Designing a minibinder against ADP-ribosylation factor 6

How can a small protein cover a surface that mixes oily side chains, charged groups and exposed backbone? This site on ADP-ribosylation factor 6 offers all of them, and a binder must bury the first without depriving the others of hydrogen bonds. All structures and binding outcomes here come from computation, not measurement.

Target sequence: MGKMFSKIFGNKEMRILMRGLDAAGKTTILYKLKLGQSVTTIPTVGFNVETVTYKNVKFNVWDVGGQDKIRPLWRHYYTGTQGLIFVVDCPDRDRIDEARQELHRIINDREMRDAIILIFANKQDLPDAMKPHEIQEKLGLTRIRDRNWYVQPSCAASGDGLYEGLTWLTSNYKS

Starting binder: MNVEDVTQVLVRILRKYNVEVSEELIEEFRQIFEVFKDQLSILIFEFIDKQGRTIIVEVEIHPQ

Predicted starting complex, target first:
Amino acid sequence: MGKMFSKIFGNKEMRILMRGLDAAGKTTILYKLKLGQSVTTIPTVGFNVETVTYKNVKFNVWDVGGQDKIRPLWRHYYTGTQGLIFVVDCPDRDRIDEARQELHRIINDREMRDAIILIFANKQDLPDAMKPHEIQEKLGLTRIRDRNWYVQPSCAASGDGLYEGLTWLTSNYKS
Amino acid sequence: MNVEDVTQVLVRILRKYNVEVSEELIEEFRQIFEVFKDQLSILIFEFIDKQGRTIIVEVEIHPQ
């Protein structure tokens, strides 16, 4: 997987948000990827409470506190985003409605209106996995006519489908 | 980069700041770090702790 990302994105400057639900459904994971360039640090919306360095990896921790302070940070993360990668755990039928609600909350944000949408319908190797057509329906994608979206069947463990999905993303985003 | 070590550093940070960390979430961290271990990357994670506080973790990966 790591070599596949490097091969596809190489020197390209692309802002990608990658999103999935955690097991409890209470933690929102937001990724903003900038490949191959220096980037502006996160704007201060609270206090940097800790910096941890482990070898070649640096962790910067901010305690933002209340919800009112998070809005400028969300705008910073969304602004300039060209592609959204949304990963669905296709065997998990119990949480697909929660995934739909989160997906629509993200894509309906003003700052995300120009982003193309890649859905990885993941874990297709498992017998209970919802098929791509079923994911498309349950996520409400068929009602979205003004956005460029695509559902890619995948198995992240084997890498099946990842190259194809990422190729669609790099071929269709607006710079 | 040792993906397991980096994952455990992130997990320790999250637990210190009262973020619930499930085994499923830990496995997602391993997969994310495996993807980016050899790339110059900035990964940004947003977490909501048990008290509703927002914790942001920015992870800078500088490959050798």

The binder presents two helices and two strands. Each variant makes changes to the binder and is compared with the baseline, the best design so far.

1. Q: Is D5Y/I44D favourable for binding? A: No, it is predicted to be very unfavourable. Binder Asp5, in the first helix, hydrogen-bonds to target Tyr54, and binder Ile44, in the first strand, rests against target Tyr77. The variant has no reliable placement. Losing the hydrogen bond or putting charge beside a ring could be responsible.

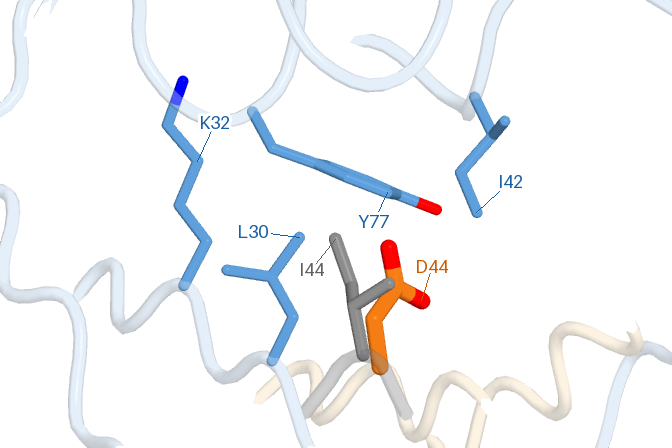
I44D overlaid on the baseline pose near target Lys32 and Tyr77, with the old side chain gray, the new one orange and target residues blue. Throughout, dashed lines are the polar contacts of just the one model drawn; a bond that most other predictions lack is treated as absent in the text.

2. Q: How does V9F/V57R/P63A stack up against the baseline? A: Far behind in predicted binding. Binder Val9 lies against target Tyr54 and Phe59, while second-strand Val57 and tail residue Pro63 only graze the target. Added bulk or charge may not fit, but with no trustworthy complex we cannot tell.

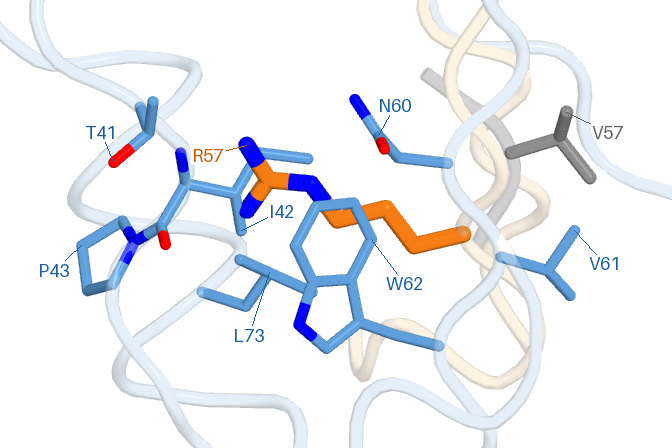
V57R overlaid on the baseline pose near target Asn60, Val61 and Trp62.

3. Q: Would F45N/V59T be preferred for engaging the target? A: No, the baseline is predicted to bind far better. In the binder's strands, Phe45 meets target Ile29 and Tyr31, and Val59 meets target Phe59. Both changes add polarity at oily contacts, and no dependable pose emerges. Losing the ring is the more drastic change, though it is not isolated.

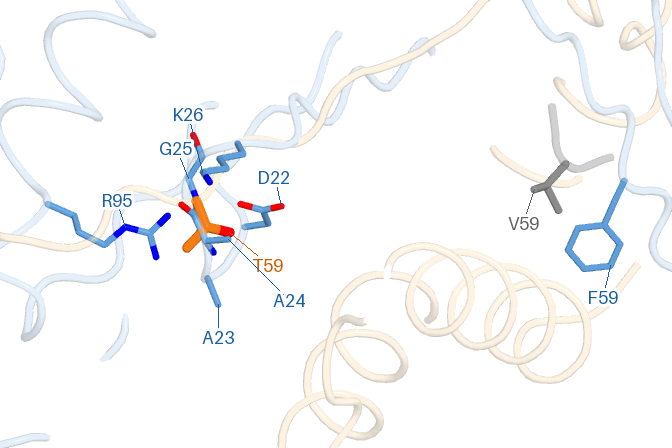
V59T overlaid on the baseline pose, with target Phe59 among the residues drawn.

4. Q: What is the net effect of D5A/I32F? A: Essentially none on predicted binding. Binder Ala5 still touches target Tyr54 but loses the hydrogen bond. In the second helix, position 32 trades target Tyr31 for Met18 and Ile29. Gains and losses may cancel, and the starting design stays.

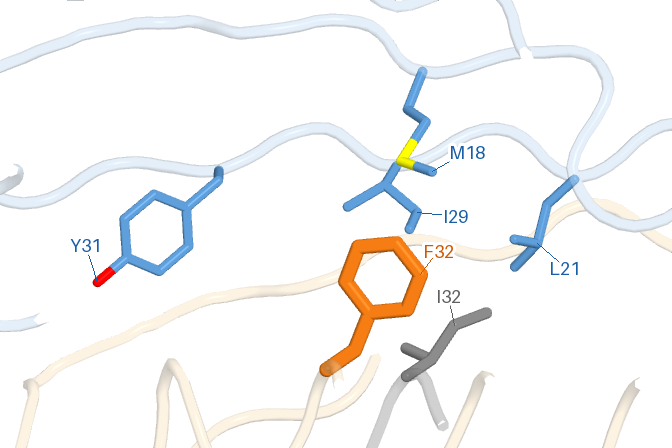
I32F with target Met18, Ile29 and Tyr31.

5. Q: Does L40K/T54F raise binding? A: It does, in the prediction. Binder Phe54, in the second strand, keeps threonine's backbone hydrogen bonds and, while leaving target Val64's side, spreads across Gly66, Gln67, Ile70 and Trp74. Binder Ile56 gains target Val64 and Ile70. Loop position 40 remains marginal, so the ring is the likelier cause. Both changes enter the baseline.

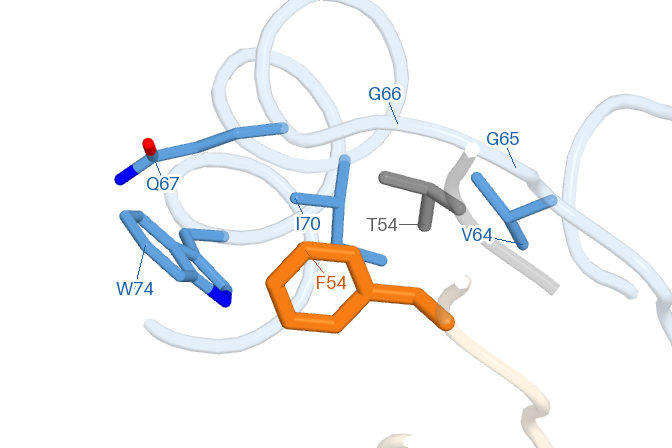
T54F with target Gly66, Gln67, Ile70 and Trp74.

6. Q: What does F54L/E58Q do to target engagement? A: It probably weakens it. Binder Leu54 reaches target Val64 and Trp74 but loses Gly66, Gln67 and Ile70. Along the same strand, Gln58 gives up a side-chain hydrogen bond to target Asn60 and touches Trp62. Leucine may cover this patch too sparsely, although either change could contribute.

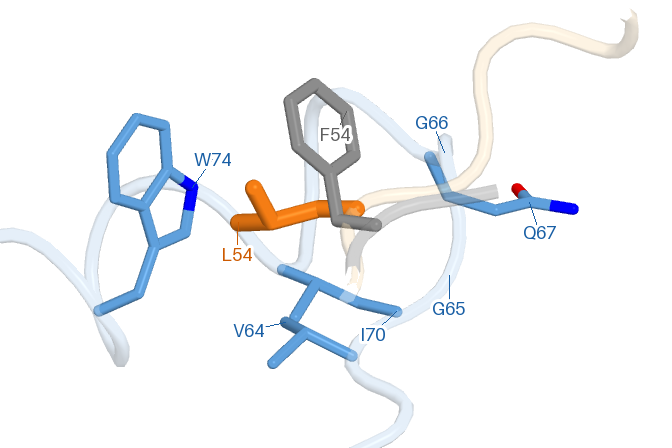
F54L with target Val64, Ile70 and Trp74.

7. Q: Is Q31L/E46I/E60A favourable? A: It is predicted to be neutral. Binder Leu31, in the second helix, settles against target Ala156 and Leu162. First-strand Ile46 exchanges a hydrogen bond to target Trp74 for nonpolar contact with Leu30, Ile70, Trp74 and Tyr77. Binder Ala60 drops the side-chain contacts with target Lys58 and Asn60, and the first strand loses backbone hydrogen bonds. The trades seem to balance, so the baseline stands.

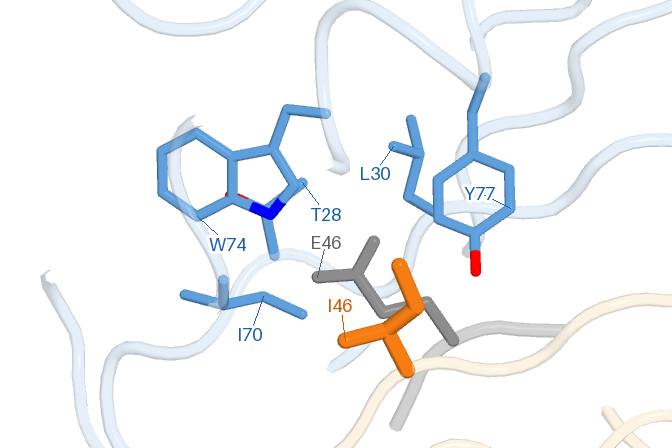
E46I with target Leu30, Ile70, Trp74 and Tyr77.

8. Q: How does E20N/Q31W/V59T compare with the baseline? A: It comes out ahead in predicted binding. Where binder Gln31 only brushed the surface, tryptophan lies against target Met18, Ala156 and Leu162, plausibly burying more oily area. Loop residue Asn20 hardly reaches the target. Binder Thr59 keeps contact with target Phe59, which points toward F45N as the trouble in variant 3. All three changes are kept.

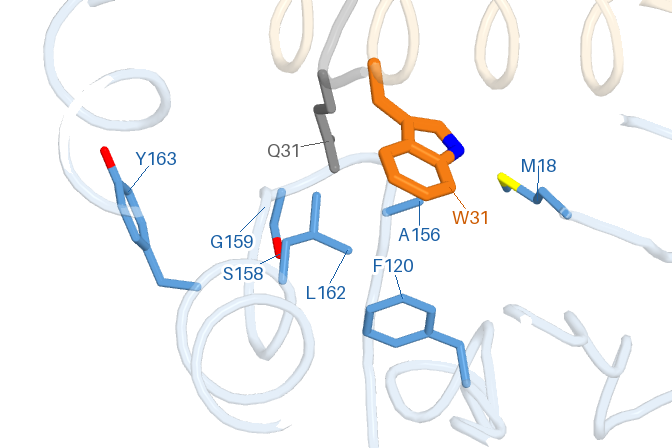
Q31W with target Met18, Ala156 and Leu162.

9. Q: Would E46V be preferred over the baseline? A: No, neither is predicted to bind better. Binder Glu46 touches target Leu30 and Ile70 and hydrogen-bonds to Trp74. Valine touches Leu30 and Trp74 and makes a backbone hydrogen bond with target Thr28. The position apparently accepts either chemistry, and glutamate stays.

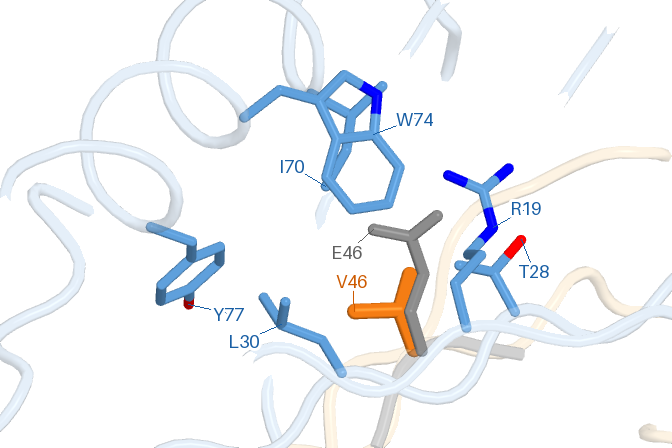
E46V with target Thr28, Leu30 and Trp74.

10. Q: What is the net effect of E28L? A: A net gain in predicted binding, from this change alone. Binder Glu28, in the second helix, hydrogen-bonds to target Tyr31; leucine instead nestles against Met18 and Leu162, which presumably suit an uncharged side chain. The pose shifts: binder Trp31 moves from target Met18 to Tyr163, and binder Glu24 escapes the like charge of target Asp89. Leu28 joins the baseline.

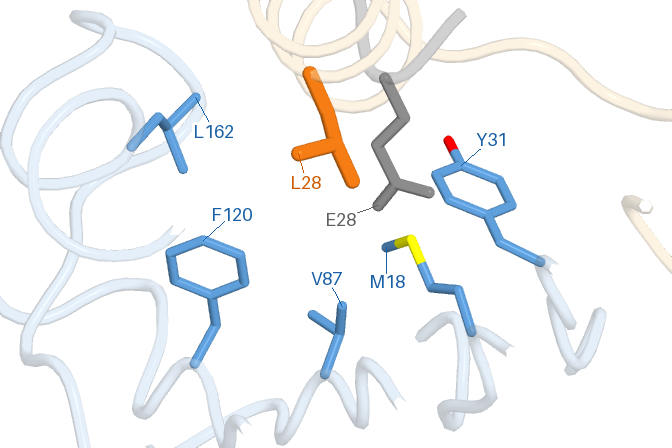
E28L with target Met18, Tyr31 and Leu162.

11. Q: Does F36H/V57N raise binding? A: No, it is predicted to lower it sharply. Binder Phe36, in the second helix, contacts target Met14 and Thr170, and binder Val57 now sits against target Phe59 and Val61. The variant finds no convincing pose. Both replacements are more polar and may be costly to bury.

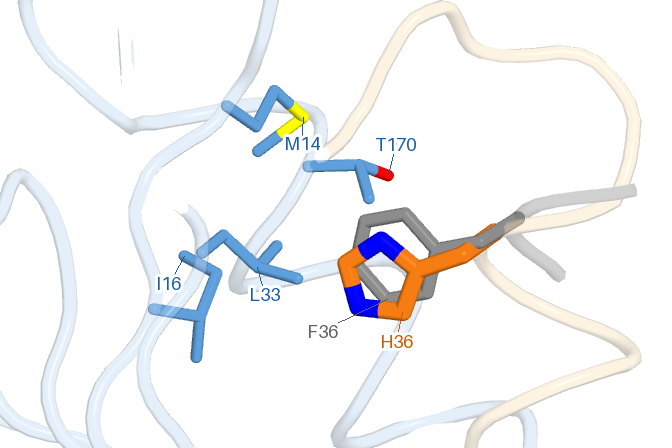
F36H overlaid on the baseline pose near target Met14, Ile16, Leu33 and Thr170.

12. Q: What should K40Y/I44D do to engagement? A: It is expected to weaken it. Binder Tyr40 reaches target Asn11, where lysine only skimmed the surface. Binder Asp44 abandons target Tyr77 for Lys32, without a salt bridge. Both variants containing I44D fall behind, suggesting that this position favours hydrocarbon, though neither tests it alone.

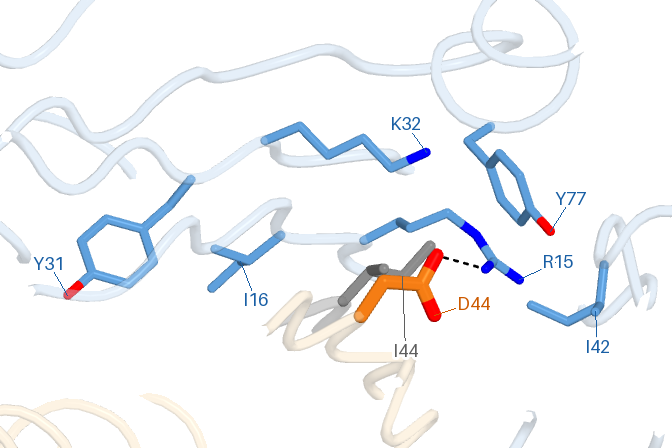
I44D with target Lys32 and Tyr77.

13. Q: Is L28I/I44V favourable? A: No, the prediction is strongly unfavourable, with no reliable pose. Binder Leu28 contacts target Met18 and Leu162, and binder Ile44 contacts target Tyr77. Both replacements remain oily, so shape may matter: isoleucine branches closer to the helix backbone than leucine, and valine has less reach than isoleucine.

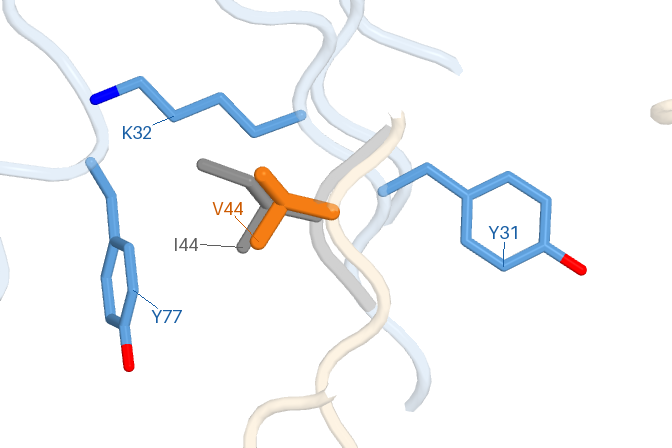
I44V overlaid on the baseline pose near target Tyr31, Lys32 and Tyr77.

14. Q: How does L43I stack up against the baseline? A: Far behind, by prediction. Binder Leu43, in the first strand, leans on target Leu33, and its isomer yields no credible complex. That contact does not explain so large a loss.

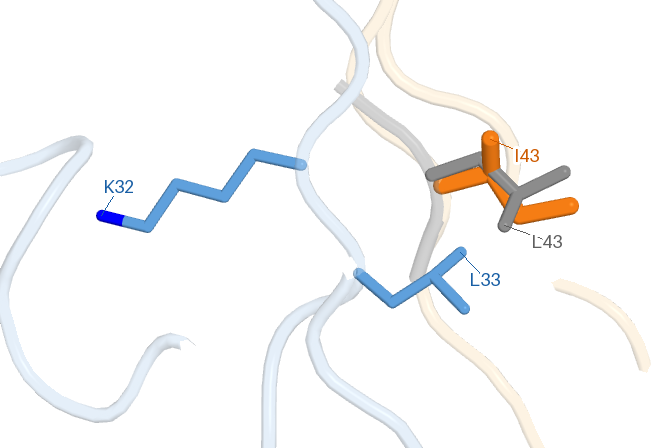
L43I overlaid on the baseline pose near target Lys32 and Leu33.

15. Q: Would V9M be preferred for engaging the target? A: No, the baseline is predicted to bind far better. Binder Met9 retains target Tyr54 and Phe59 and adds Val52, but the pose shifts. Binder Leu28 loses target Met18, and binder Glu58 loses its hydrogen bond to target Asn60. The local gain may be paid for elsewhere.

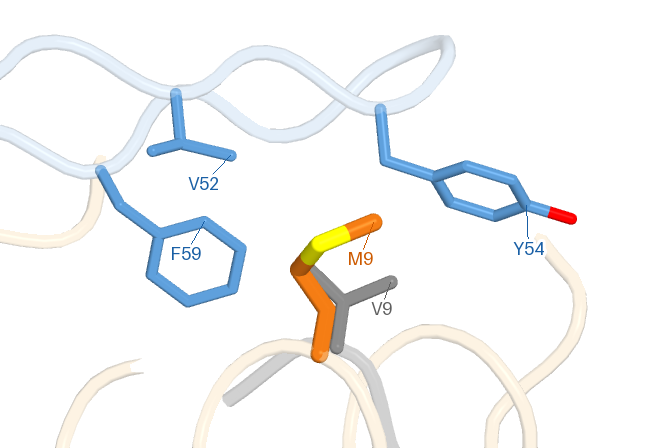
V9M with target Val52, Tyr54 and Phe59.

16. Q: What is the net effect of V9M/L43I/D49S? A: A net gain in predicted binding, although two of these changes fare very badly alone. Binder Met9 again spans target Val52, Tyr54 and Phe59, and binder Ile43 holds target Leu33. The second strand gains contact with target Val64, Leu73 and Tyr77 but loses it with Gly65. First-strand position 49 has no stable target contact as aspartate or serine, so the contacts leave the reversal unexplained. All three changes are carried forward.

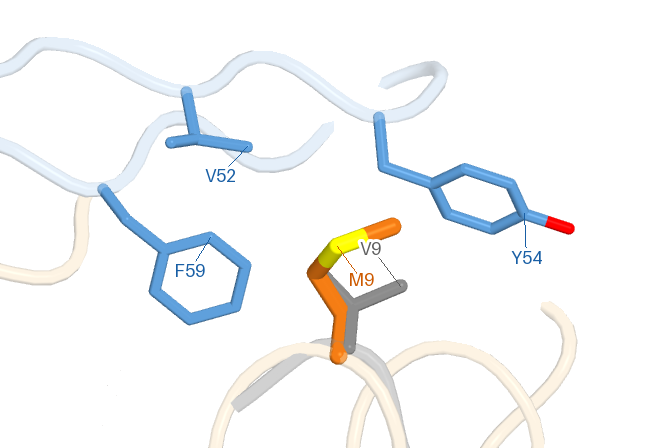
V9M with target Val52, Tyr54 and Phe59.

17. Q: Does E46D/F47Y/I56V raise binding? A: No, predicted binding falls. Binder Asp46 preserves glutamate's current salt bridge to target Arg19 and hydrogen bond to Trp74, and binder Tyr47 just brushes target Leu21. Binder Val56 keeps target Trp62 and Tyr77 but loses Ile70 and Leu73, making the shorter side chain there the likeliest cause.

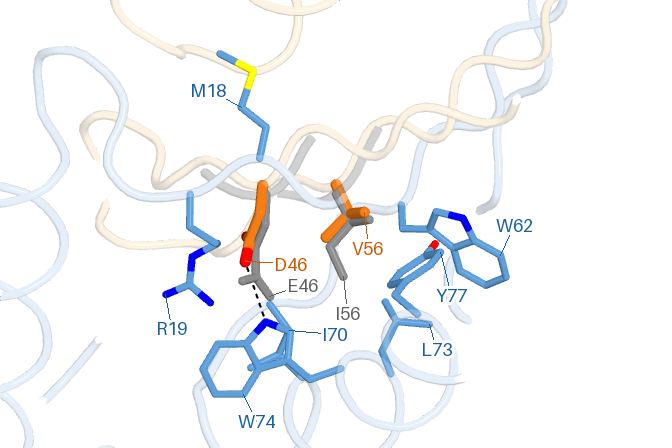
I56V and E46D with target Arg19, Trp62, Ile70, Leu73, Trp74 and Tyr77.

18. Q: What does E27I/V57M do to engagement? A: It probably weakens it greatly. Binder Glu27, in the second helix, touches target Ala156, and binder Val57 meets target Phe59 and Val61. No dependable pose results. Isoleucine may unsettle the helix, or methionine may crowd the strand.

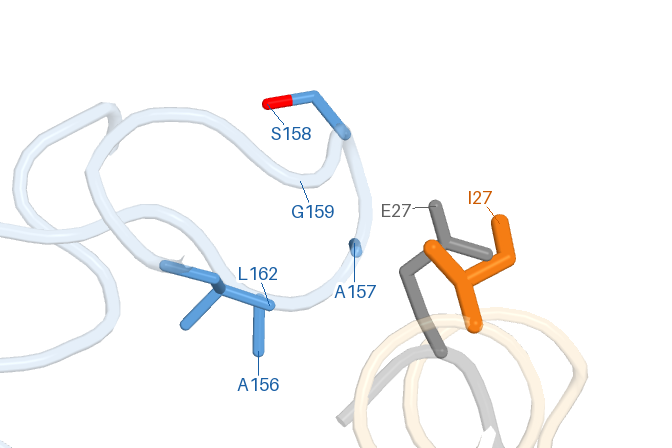
E27I overlaid on the baseline pose near target Ala156, Ala157 and Leu162.

The best design overall is variant 16, which has a confidently modelled interface and far better predicted binding than the start. It carries V9M/E20N/E28L/Q31W/L40K/L43I/D49S/T54F/V59T.

Final binder: MNVEDVTQMLVRILRKYNVNVSEELIELFRWIFEVFKDQKSIIIFEFISKQGRFIIVETEIHPQ

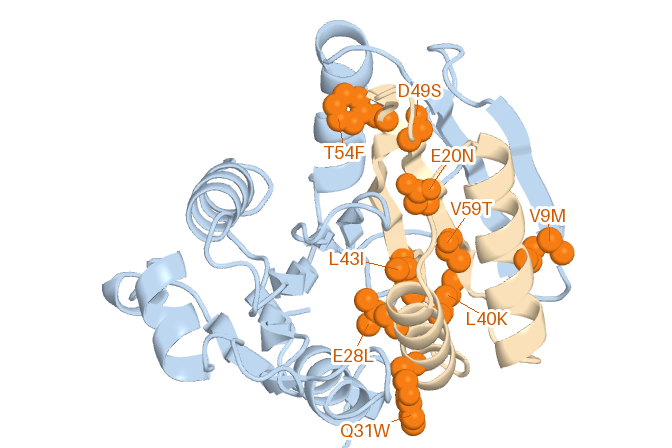
The whole final complex, with the target pale blue, the binder pale orange and side chains that differ from the start as orange spheres.

So what does this target want? The predictions favour binder strands that pair with its backbone, the first along target Met14 to Met18 and the second along Lys58 to Val64. On those strands they favour an aromatic ring at binder position 54, over target Ile70 and Trp74, and isoleucine at 56, long enough to reach target Leu73. Binder Ile44, Phe45 and Val57 are best retained, since every variant replacing one falls behind, though always alongside other changes.

On the binder's second helix, the predictions favour leucine at 28, the clearest single gain, with tryptophan at 31 and phenylalanine at 36, covering the oily surface around target Met18, Leu162, Tyr163 and Thr170. The first helix supplies nonpolar side chains at 6, 9, 10 and 13 around target Val52, Tyr54 and Phe59. Salt bridges complete the modelled interface, including binder Lys16 to target Glu50 and binder Arg53 to target Asp63, while position 46 appears more tolerant.

The predictions discourage putting charged or strongly polar groups at the oily contacts, or trimming the side chains that fill them. They also warn against moving changes out of context: Met9 and Ile43 are favoured here only together with Ser49.